The target is ribosomal RNA large subunit methyltransferase E from Buchnera aphidicola subsp. Baizongia pistaciae.

Target sequence: MSKKRSSSSNRWLNEHFKDKYVKQVHKNKSDIRSRAWFKLDDIQSSNNFLKVGMTVVDLGSSPGSWSGYAVKRVGKKGRVIACDMRPMLPIKDVVFFQGNIKNKCFFNFIETYLCHKKVHVIISDMAPNMTGHYFIDHIQAILLSKLALKMSIKVLSKGGSLLVKSFYGQEFNSFIQDVHVTFSKVKICKPNSSRARSREVYILASGRKM

Starting minibinder sequence: GVEVKETDRSRTRVAFEADGISAKVFELARKRLQRLFAAIGMASDNGRIIVQVTYDKPLTKKIREKAKKAVKEAIEEAKAE

Here is the predicted structure of the unmutated complex.
Amino acid sequence: MSKKRSSSSNRWLNEHFKDKYVKQVHKNKSDIRSRAWFKLDDIQSSNNFLKVGMTVVDLGSSPGSWSGYAVKRVGKKGRVIACDMRPMLPIKDVVFFQGNIKNKCFFNFIETYLCHKKVHVIISDMAPNMTGHYFIDHIQAILLSKLALKMSIKVLSKGGSLLVKSFYGQEFNSFIQDVHVTFSKVKICKPNSSRARSREVYILASGRKM
Amino acid sequence: GVEVKETDRSRTRVAFEADGISAKVFELARKRLQRLFAAIGMASDNGRIIVQVTYDKPLTKKIREKAKKAVKEAIEEAKAE
């Protein structure tokens, strides 16, 4: 006899699994600083782009959900360097540079601190404060996505990967073409934890050409 | 007192470190030091503060010692708050 689960049974299992994640969030509150943690976990589970021993740079890191996630994935042989203008509560084994990522002081810090070591991955979850005006919000979001791409050109090692938050809209296709100039492979990811109606997507770009 | 050590140097750049720095002290020291130096980068690492100062002229010993004193004083003042 075949035991095939009904759709009601499958829904119950999905809801139970979701409740387990909610309990884990409450139990590990200091390690999960925002719901952005779950978006990164979805992308990592599907793509395995964060690996033990990697050096990861987290742009716009505060409050630190992605840095806290990444530092556990890369382990003690890896490293995480976080940067934000806003303060961030300390995370063990995460180096936090507080300042503007556009400032050459950040680039100089990376070069000195890493001393010949490669940057394997750049992650960026930067988004503007949404005004509700779709043209303004899209343009501001694309500017932050472009900033992350520009920083990856300066900081990311050859062969490295960029994960960047972006948004569908008028300027999206132009931005994707700019990413293709720099990276050999480009994948558009929509995390399961993102709302279905959201224009939010993530671009996982790999194989930094230069 | 706070032990501040010079950890790196080039013709126009000097770096300092100090251990045992809380998140509150780091933020207060950062605000003070940003007013004192035109080109400064600051990071924290497991309770260590890292300060890098860049100048538009070659460094002298006098300039480096003045910078070290300013960093030490800023951290000490931040701890007193």
């Amino acid at each position: 006899m075949s035991k095939k689960r009904s759709s009601s049974s499958n829904r119950w299992l999905n809801e139970h699994f979701k409740d387990k994640y909610v309990k884990q969030v409450h139990k590990n509150k200091s390690d999960i600083r925002s719901r952005a943690w779950f978006k990164l976990d979805d992308i990592q589970s599907s793509n395995n782009f964060l690996k033990v021993g990697m050096t990861v740079v987290d742009l716009g890191s505060s409050p630190g959900s992605w840095s806290g996630y990444a530092v556990k994935r890369v382990g003690k042989k890896g490293r995480v360097i976080a940067c934000d203008m806003r303060p961030m509560l300390p995370i063990k084994d995460v180096v936090f540079f507080q300042g503007n990522i556009k400032n050459k002081c950040f680039f100089n810090f990376i070069e000195t601190y890493l001393c010949h070591k490669k940057v394997h991955v750049i992650i960026s979850d930067m988004a503007p404060n949404m005004t509700g005006h779709y043209f303004i919000d899209h343009i501001q979001a694309i500017l932050l996505s472009k900033l992350a791409l520009k920083m990856s050109i300066k900081v990311l090692s050859k062969g490295g990967s960029l994960l960047v938050k972006s948004f569908y809209g008028q300027e999206f296709n132009s931005f994707i073409q700019d990413v293709h100039v720099t990276f050999s492979k480009v994948k558009i990811c929509k995390p399961n934890s993102s709302r279905a109606r959201s224009r939010e997507v993530y671009i996982l770009a790999s194989g930094r050409k230069m | 007192g706070v032990e501040v050590k010079e950890t790196d140097r080039s013709r126009t750049r000097v770096a300092f470190e100090a251990d045992g720095i809380s998140a509150k002290v780091f933020e207060l020291a950062r605000k003070r030091l940003q007013r004192l130096f035109a080109a400064i980068g600051m990071a924290s690492d497991n309770g260590r503060i890292i300060v890098q100062v860049t100048y538009d002229k070659p460094l002298t010993k006098k300039i480096r010692e003045k910078a070290k004193k300013a960093v030490k004083e800023a951290i000490e003042e931040a701890k007193a708050e």

All structures and binding outcomes described here were computed, not measured.

Against the starting design, Ser44→Trp with Gln52→Phe was predicted to make a far poorer binder. The binder's Ser44 had formed a backbone hydrogen bond with the target's Phe96, and its Gln52 had rested on target Phe109. With both aromatic residues present, the binder could not be placed reliably on the target. One or both rings may have been too bulky, but their effects could not be separated. The starting design remained the running best.

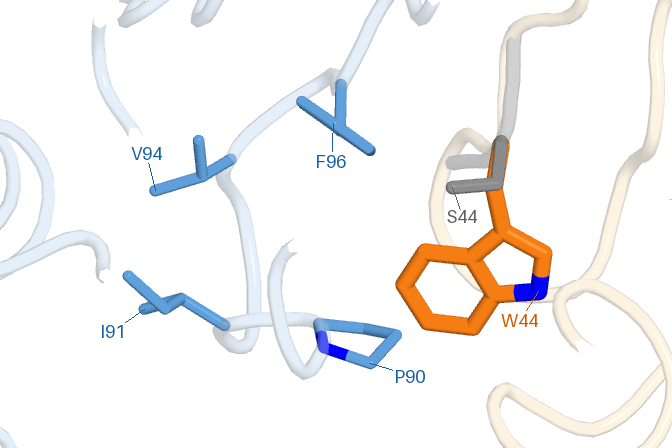
Ser44→Trp, with the old side chain in gray, the new one in orange, and target Pro90, Ile91, Val94 and Phe96 in blue. Throughout, dashed lines are the polar contacts of just the one model drawn; the discussion ignores those that don't recur across predictions.

Predicted affinity for the target fell after Arg30→Gln. The arginine, in the binder's first helix, had lain against target Gln98, whereas glutamine hydrogen-bonded to that residue's backbone. The binder's Ile50 and Gln52 also stopped packing against target Phe109, though they found other contacts. The new hydrogen bonds apparently did not make up for the lost packing, and Arg30 stayed.

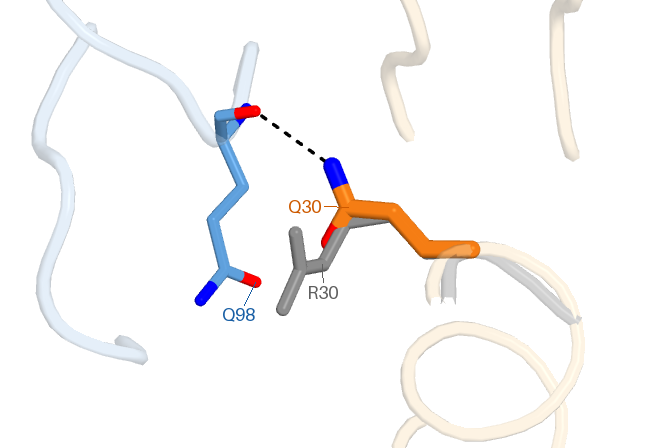
Arg30→Gln beside target Gln98, with the old binder laid onto the new pose.

With Arg13→Ser and Asn46→Tyr, the complex was expected to be far less stable. Arg13, in the binder's second strand, had only grazed target Asn108 and Thr112, and serine made no lasting contact. The loop residue Asn46 had hydrogen-bonded to both the backbone and side chain of target Asp93, while tyrosine lay against target Ser2, Pro90, Ile91 and Lys92. Losing that polar anchor is a plausible cause, though the serine may have contributed. Neither substitution was kept.

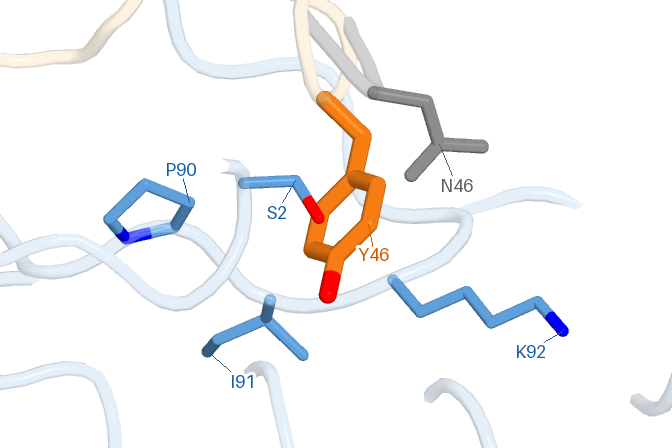
Asn46→Tyr among target Ser2, Pro90, Ile91 and Lys92, with the old binder overlaid on the new pose.

The variant carrying Glu27→Gln, Ala39→Gln and Gln52→Leu was modelled as a stronger binder. In the binder's fourth strand, Leu52 packed against target Asn108, Phe109 and Thr112, where glutamine had engaged only Phe109. Leucine probably suits this partly nonpolar helix face. In the first helix, Gln27 turned a glancing contact with target Gln98 into a hydrogen bond, while Gln39 stayed at the margin, near target Lys104 and Cys105.

Elsewhere, the binder's Arg13 gained a salt bridge with target Glu111, Arg30 a hydrogen bond to the backbone of target Gln98, and Thr54 one to target Asn108. No single substitution could be credited, and all three passed into the new running best.

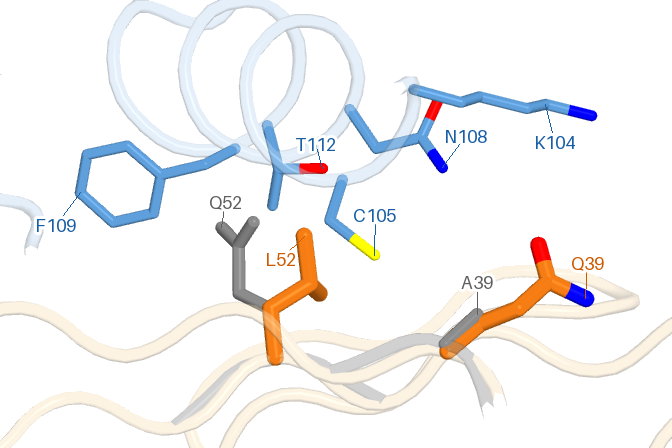
Gln52→Leu and Ala39→Gln near target Lys104, Cys105, Asn108, Phe109 and Thr112, with the old binder overlaid on the new pose.

In the model, Ile40→Tyr appeared to compromise binding. Both side chains, in the binder's third strand, merely brushed target Cys105, so the local contacts offered no explanation. However, the binder's Arg30 and Thr54 lost their hydrogen bonds to the target, suggesting that the larger ring disturbed the fit indirectly. Ile40 was retained.

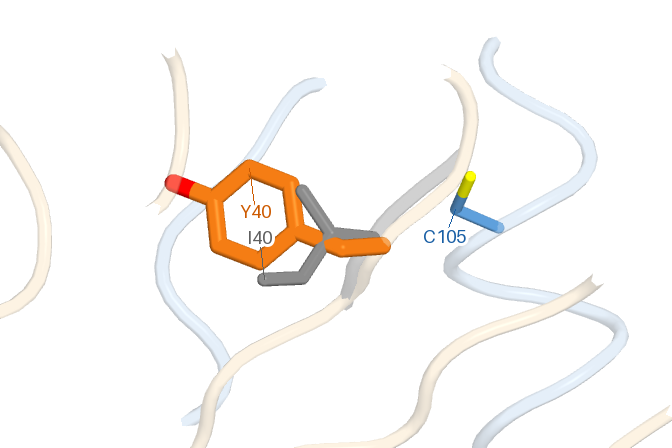
Ile40→Tyr beside target Cys105.

Against the running best, Asp8→Ser was predicted to give a slightly better binder. The aspartate, in the binder's first strand, had pressed against target Thr112, which serine hardly reached. No added contact explained the small gain, although removing a negative charge from the neighbourhood of target Glu111 may have helped. Ser8 was carried forward.

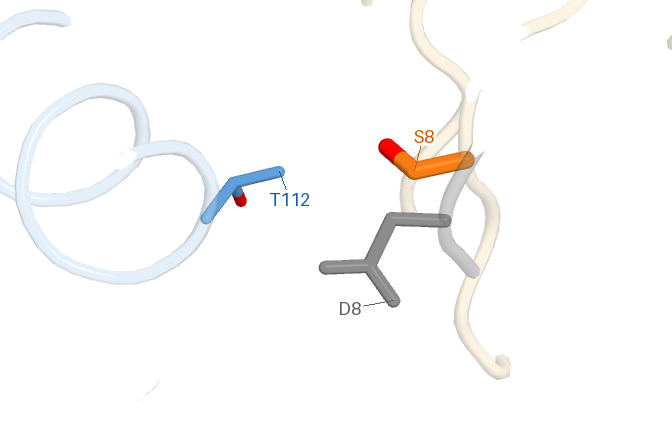
Asp8→Ser beside target Thr112.

Computed affinity was reduced after Gln27→Glu and Glu77→Lys. Restoring glutamate at binder position 27 removed the hydrogen bond to target Gln98 and left only a faint contact with target Pro87. The binder's Arg30 lost its bond to the Gln98 backbone as well. Position 77, in the second helix, stayed clear of the target in both forms, making position 27 the likelier cause. The pair was dropped.

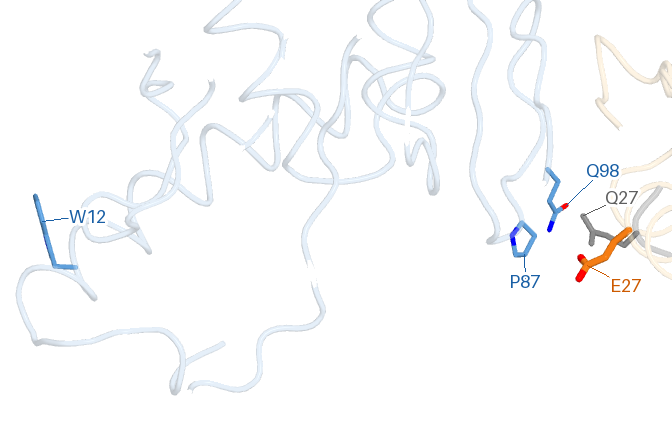
Gln27→Glu with target Trp12, Pro87 and Gln98.

Once the binder acquired Ser8→Arg and Ser44→Leu, the complex was predicted to be slightly more stable. The long arginine lay against target Thr112 and Cys115, where serine had scarcely made contact. Leu44 preserved the backbone hydrogen bond to target Phe96, so this third-strand position had room for more than serine. The added reach of Arg8 may explain the gain, but neither substitution was tested alone. Both joined the running best.

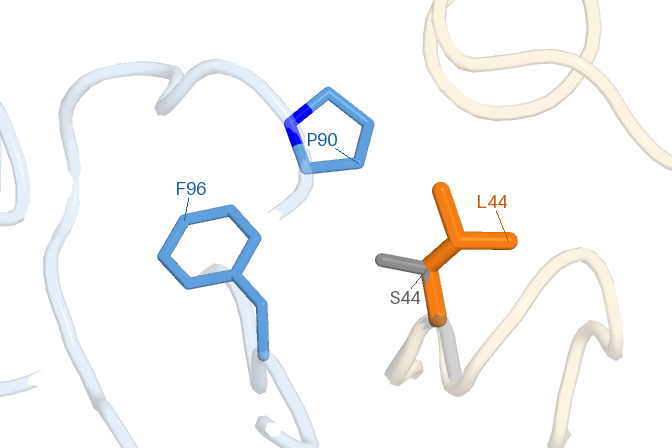
Ser44→Leu near target Pro90 and Phe96.

Modelled with the target, the Gln39→Glu, Asp45→Ala and Lys66→Arg variant seemed no different as a binder. The binder's Glu39 formed a salt bridge with target Lys104, while Ala45 kept the contact with target Val95 but lost aspartate's hydrogen bond to target Tyr113. Position 66, in the second helix, remained outside the interface. A gain and a loss may have cancelled, or neither mattered much. The running best stood.

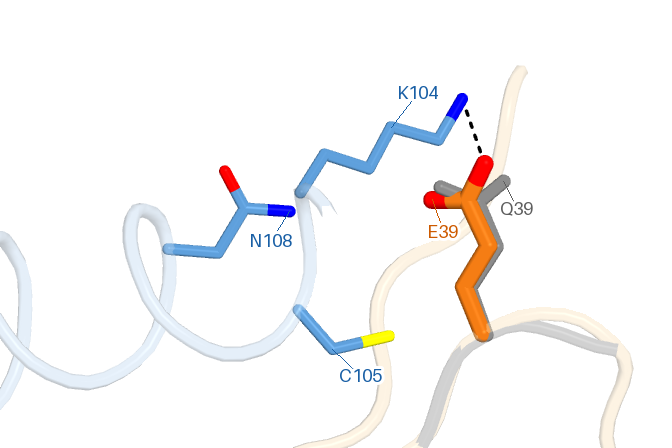
Gln39→Glu near target Lys104, Cys105 and Asn108.

According to the prediction, Ala43→Trp severely compromised binding. The alanine's methyl group, on the binder's third strand, had nestled against target Phe97 and Phe109. With tryptophan, no dependable binding arrangement emerged. Because the residues on either side hydrogen-bonded to the target's backbone, a large ring here probably could not fit without prying the strands apart. Ala43 stayed.

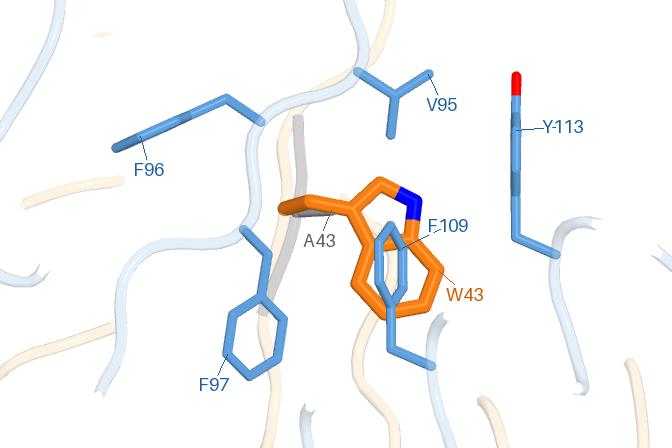
Ala43→Trp among target Val95, Phe96, Phe97, Phe109 and Tyr113, with the old binder overlaid on the new pose.

Compared with the running best, Met42→Ile was predicted to leave binding about the same. Either residue joined the binder's third strand to target Gln98 through a hydrogen bond between backbones, which needs no particular side chain. Among the shifts elsewhere, the binder's Arg9 replaced Arg8 against target Thr112, and its Phe26 met target Phe96, with no evident net benefit. The substitution was not adopted.

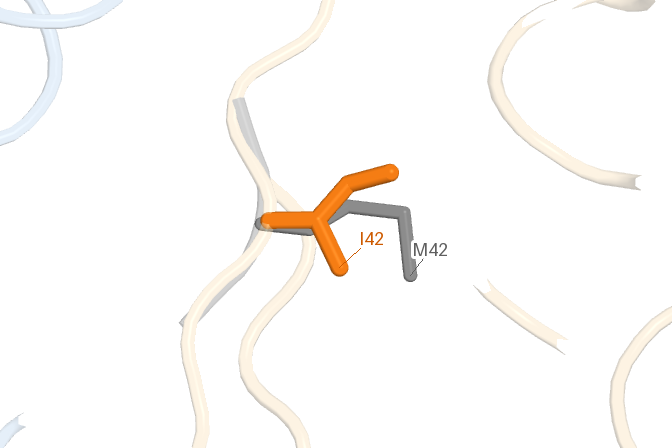
Met42→Ile, with the old binder overlaid on the new pose and no target residue close enough to draw.

Predicted affinity dropped sharply after Ala43→Asn. The binder's contact with target Phe97 and Phe109 gave way to a complex too uncertain to interpret. Asparagine is much smaller than tryptophan, but it is still larger than alanine, and its amide is costly to bury among aromatic rings. Together, the two variants suggested a tight, nonpolar site, and alanine was kept.

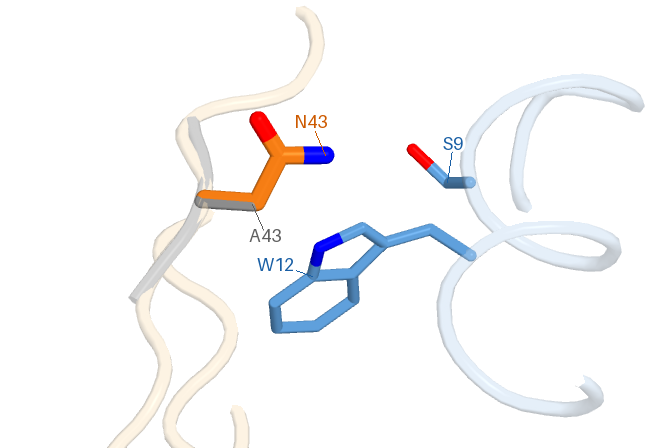
Ala43→Asn with target Ser9 and Trp12, with the old binder overlaid on the new pose.

With Arg13→Phe, Gln27→Ser and Gly41→Ser, the complex was expected to be much less stable. The binder's Arg13 had hydrogen-bonded to target Asn108 and Thr112 and paired with Glu111, and its Gln27 had bonded to target Gln98. Gly41, in the third strand, had skimmed target Phe97 and Cys105. The variant had no trustworthy placement. Phenylalanine cannot supply arginine's polar contacts, and serine might be too short at position 27 or too large at 41, but the cause remained unresolved. All three were discarded.

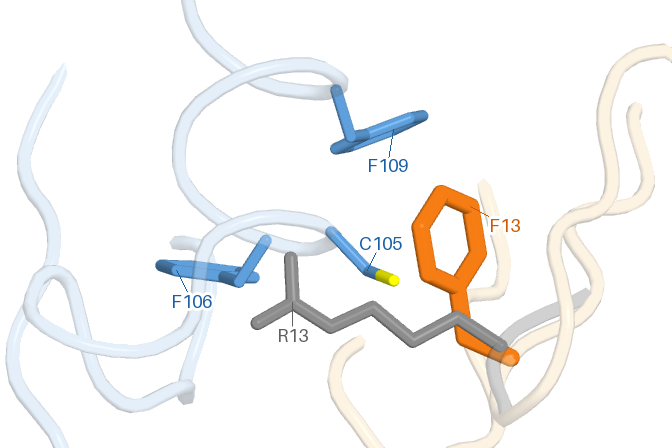
Arg13→Phe with target Cys105, Phe106 and Phe109, with the old binder overlaid on the new pose.

The Met42→Ala variant, as modelled, bound about as well as the running best. The backbone hydrogen bond to target Gln98 survived, and the binder's Phe26 gained a contact with target Phe96. Since methionine, isoleucine and alanine fared alike, this position seemed to contribute mainly through its backbone. Met42 remained in place.

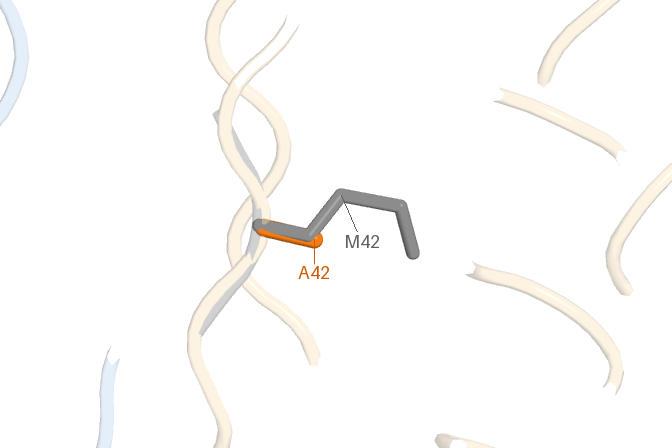
Met42→Ala, with no target residue near enough to be shown.

In the calculation, Arg8→Gln, Arg30→Lys and Ile40→Thr together appeared to weaken binding. The binder's Gln8 still touched target Thr112 and hydrogen-bonded to its backbone, but no longer reached Cys115. Lys30 lay against target Gln98 without arginine's bond to the backbone, hinting that positive charge alone could not reproduce that interaction. Thr40, like isoleucine, only grazed target Cys105, and the binder's Thr54 lost its bond to target Asn108. Any of these losses could have mattered, and the variant was set aside.

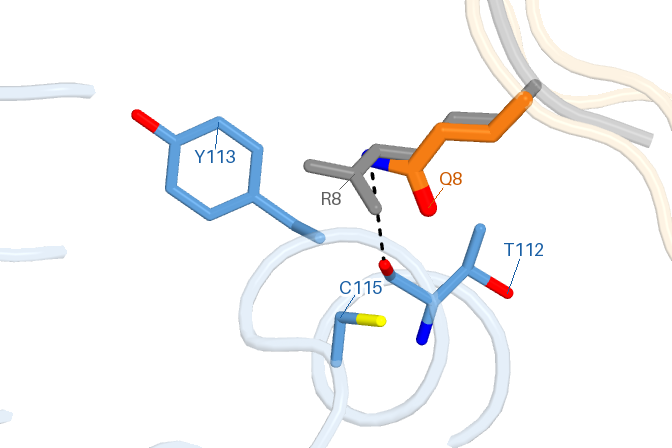
Arg8→Gln near target Thr112, Tyr113 and Cys115.

Against the running best, Asp45→Met was predicted to leave the binder essentially unchanged in strength. Aspartate, at the end of the third strand, had touched target Val95 and hydrogen-bonded to Tyr113. Methionine gave up that bond but stretched across target Asp93, Val94 and Val95. Like the earlier variant with alanine here, it suggested that the bond was dispensable. Asp45 was kept.

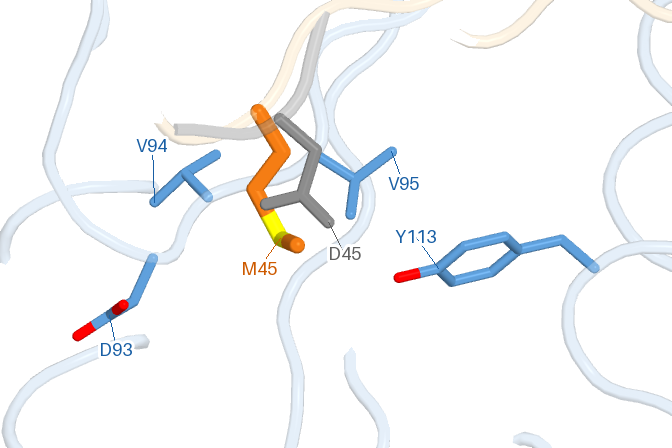
Asp45→Met near target Asp93, Val94, Val95 and Tyr113.

Computed affinity was about the same after Gln27→Trp and Gln39→Met. The binder's Trp27 traded the hydrogen bond with target Gln98 for packing against target Asn14 and Phe17, and Met39 settled against target Lys104. The binder's Lys24 gained a salt bridge with target Glu15 but also approached the like-charged Lys18. The new contacts may simply have offset the lost bond and the repulsion. Neither substitution was carried forward.

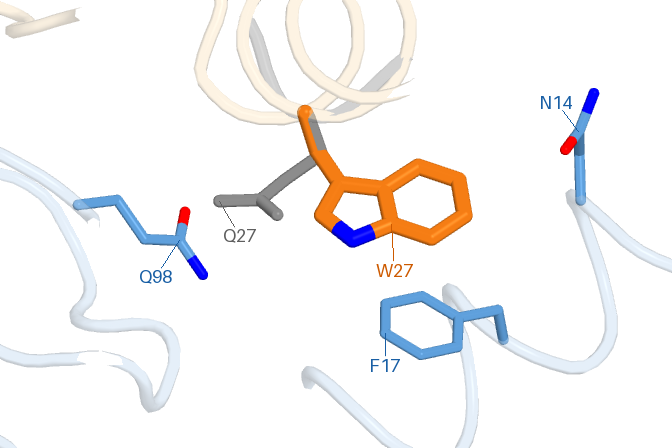
Gln27→Trp with target Asn14, Phe17 and Gln98, with the old binder overlaid on the new pose.

The best design overall carried Asp8→Arg (by way of serine), Glu27→Gln, Ala39→Gln, Ser44→Leu and Gln52→Leu. It was predicted to bind far better than the starting design, with a confidently modelled interface.

Final sequence: GVEVKETRRSRTRVAFEADGISAKVFQLARKRLQRLFAQIGMALDNGRIIVLVTYDKPLTKKIREKAKKAVKEAIEEAKAE

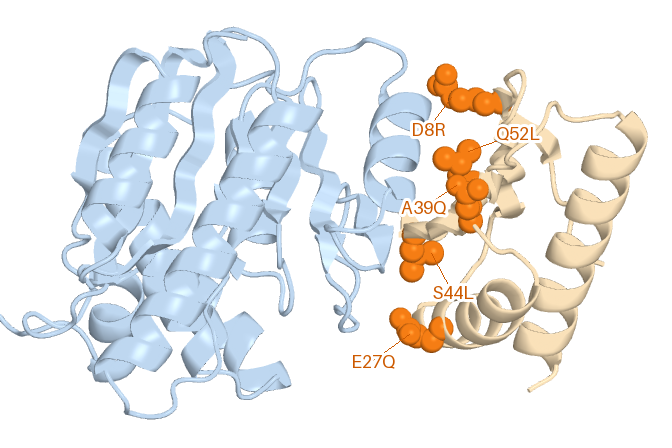
The whole final complex, with the target in pale blue, the binder in pale orange, and side chains that differ from the start as orange spheres.

The predictions favored a binder whose third strand paired with target Phe96 and Gln98 through the backbones of positions 44 and 42. Those positions accepted some variety, but position 43 between them appeared to need small, nonpolar alanine facing target Phe97 and Phe109. Along the target helix, the favored design set aliphatic Ile50 and Leu52 against Phe109, with Arg13 and Thr54 supplying polar contacts and Arg8 reaching Thr112 and Cys115. It also held target Gln98 with a neutral amide at position 27 and arginine at 30, and target Asp93 with asparagine at 46.

The predictions argued against larger or polar residues at binder position 43, glutamine at 30, tyrosine at 40 and, mildly, aspartate at 8. Less certainly, because the substitutions came in groups, they disfavored glutamate at 27, paired aromatics at 44 and 52, and replacing Arg13, Gly41 or Asn46. Extra contacts around positions 27, 39 and 45 brought no predicted gain when an existing hydrogen bond was lost along the way.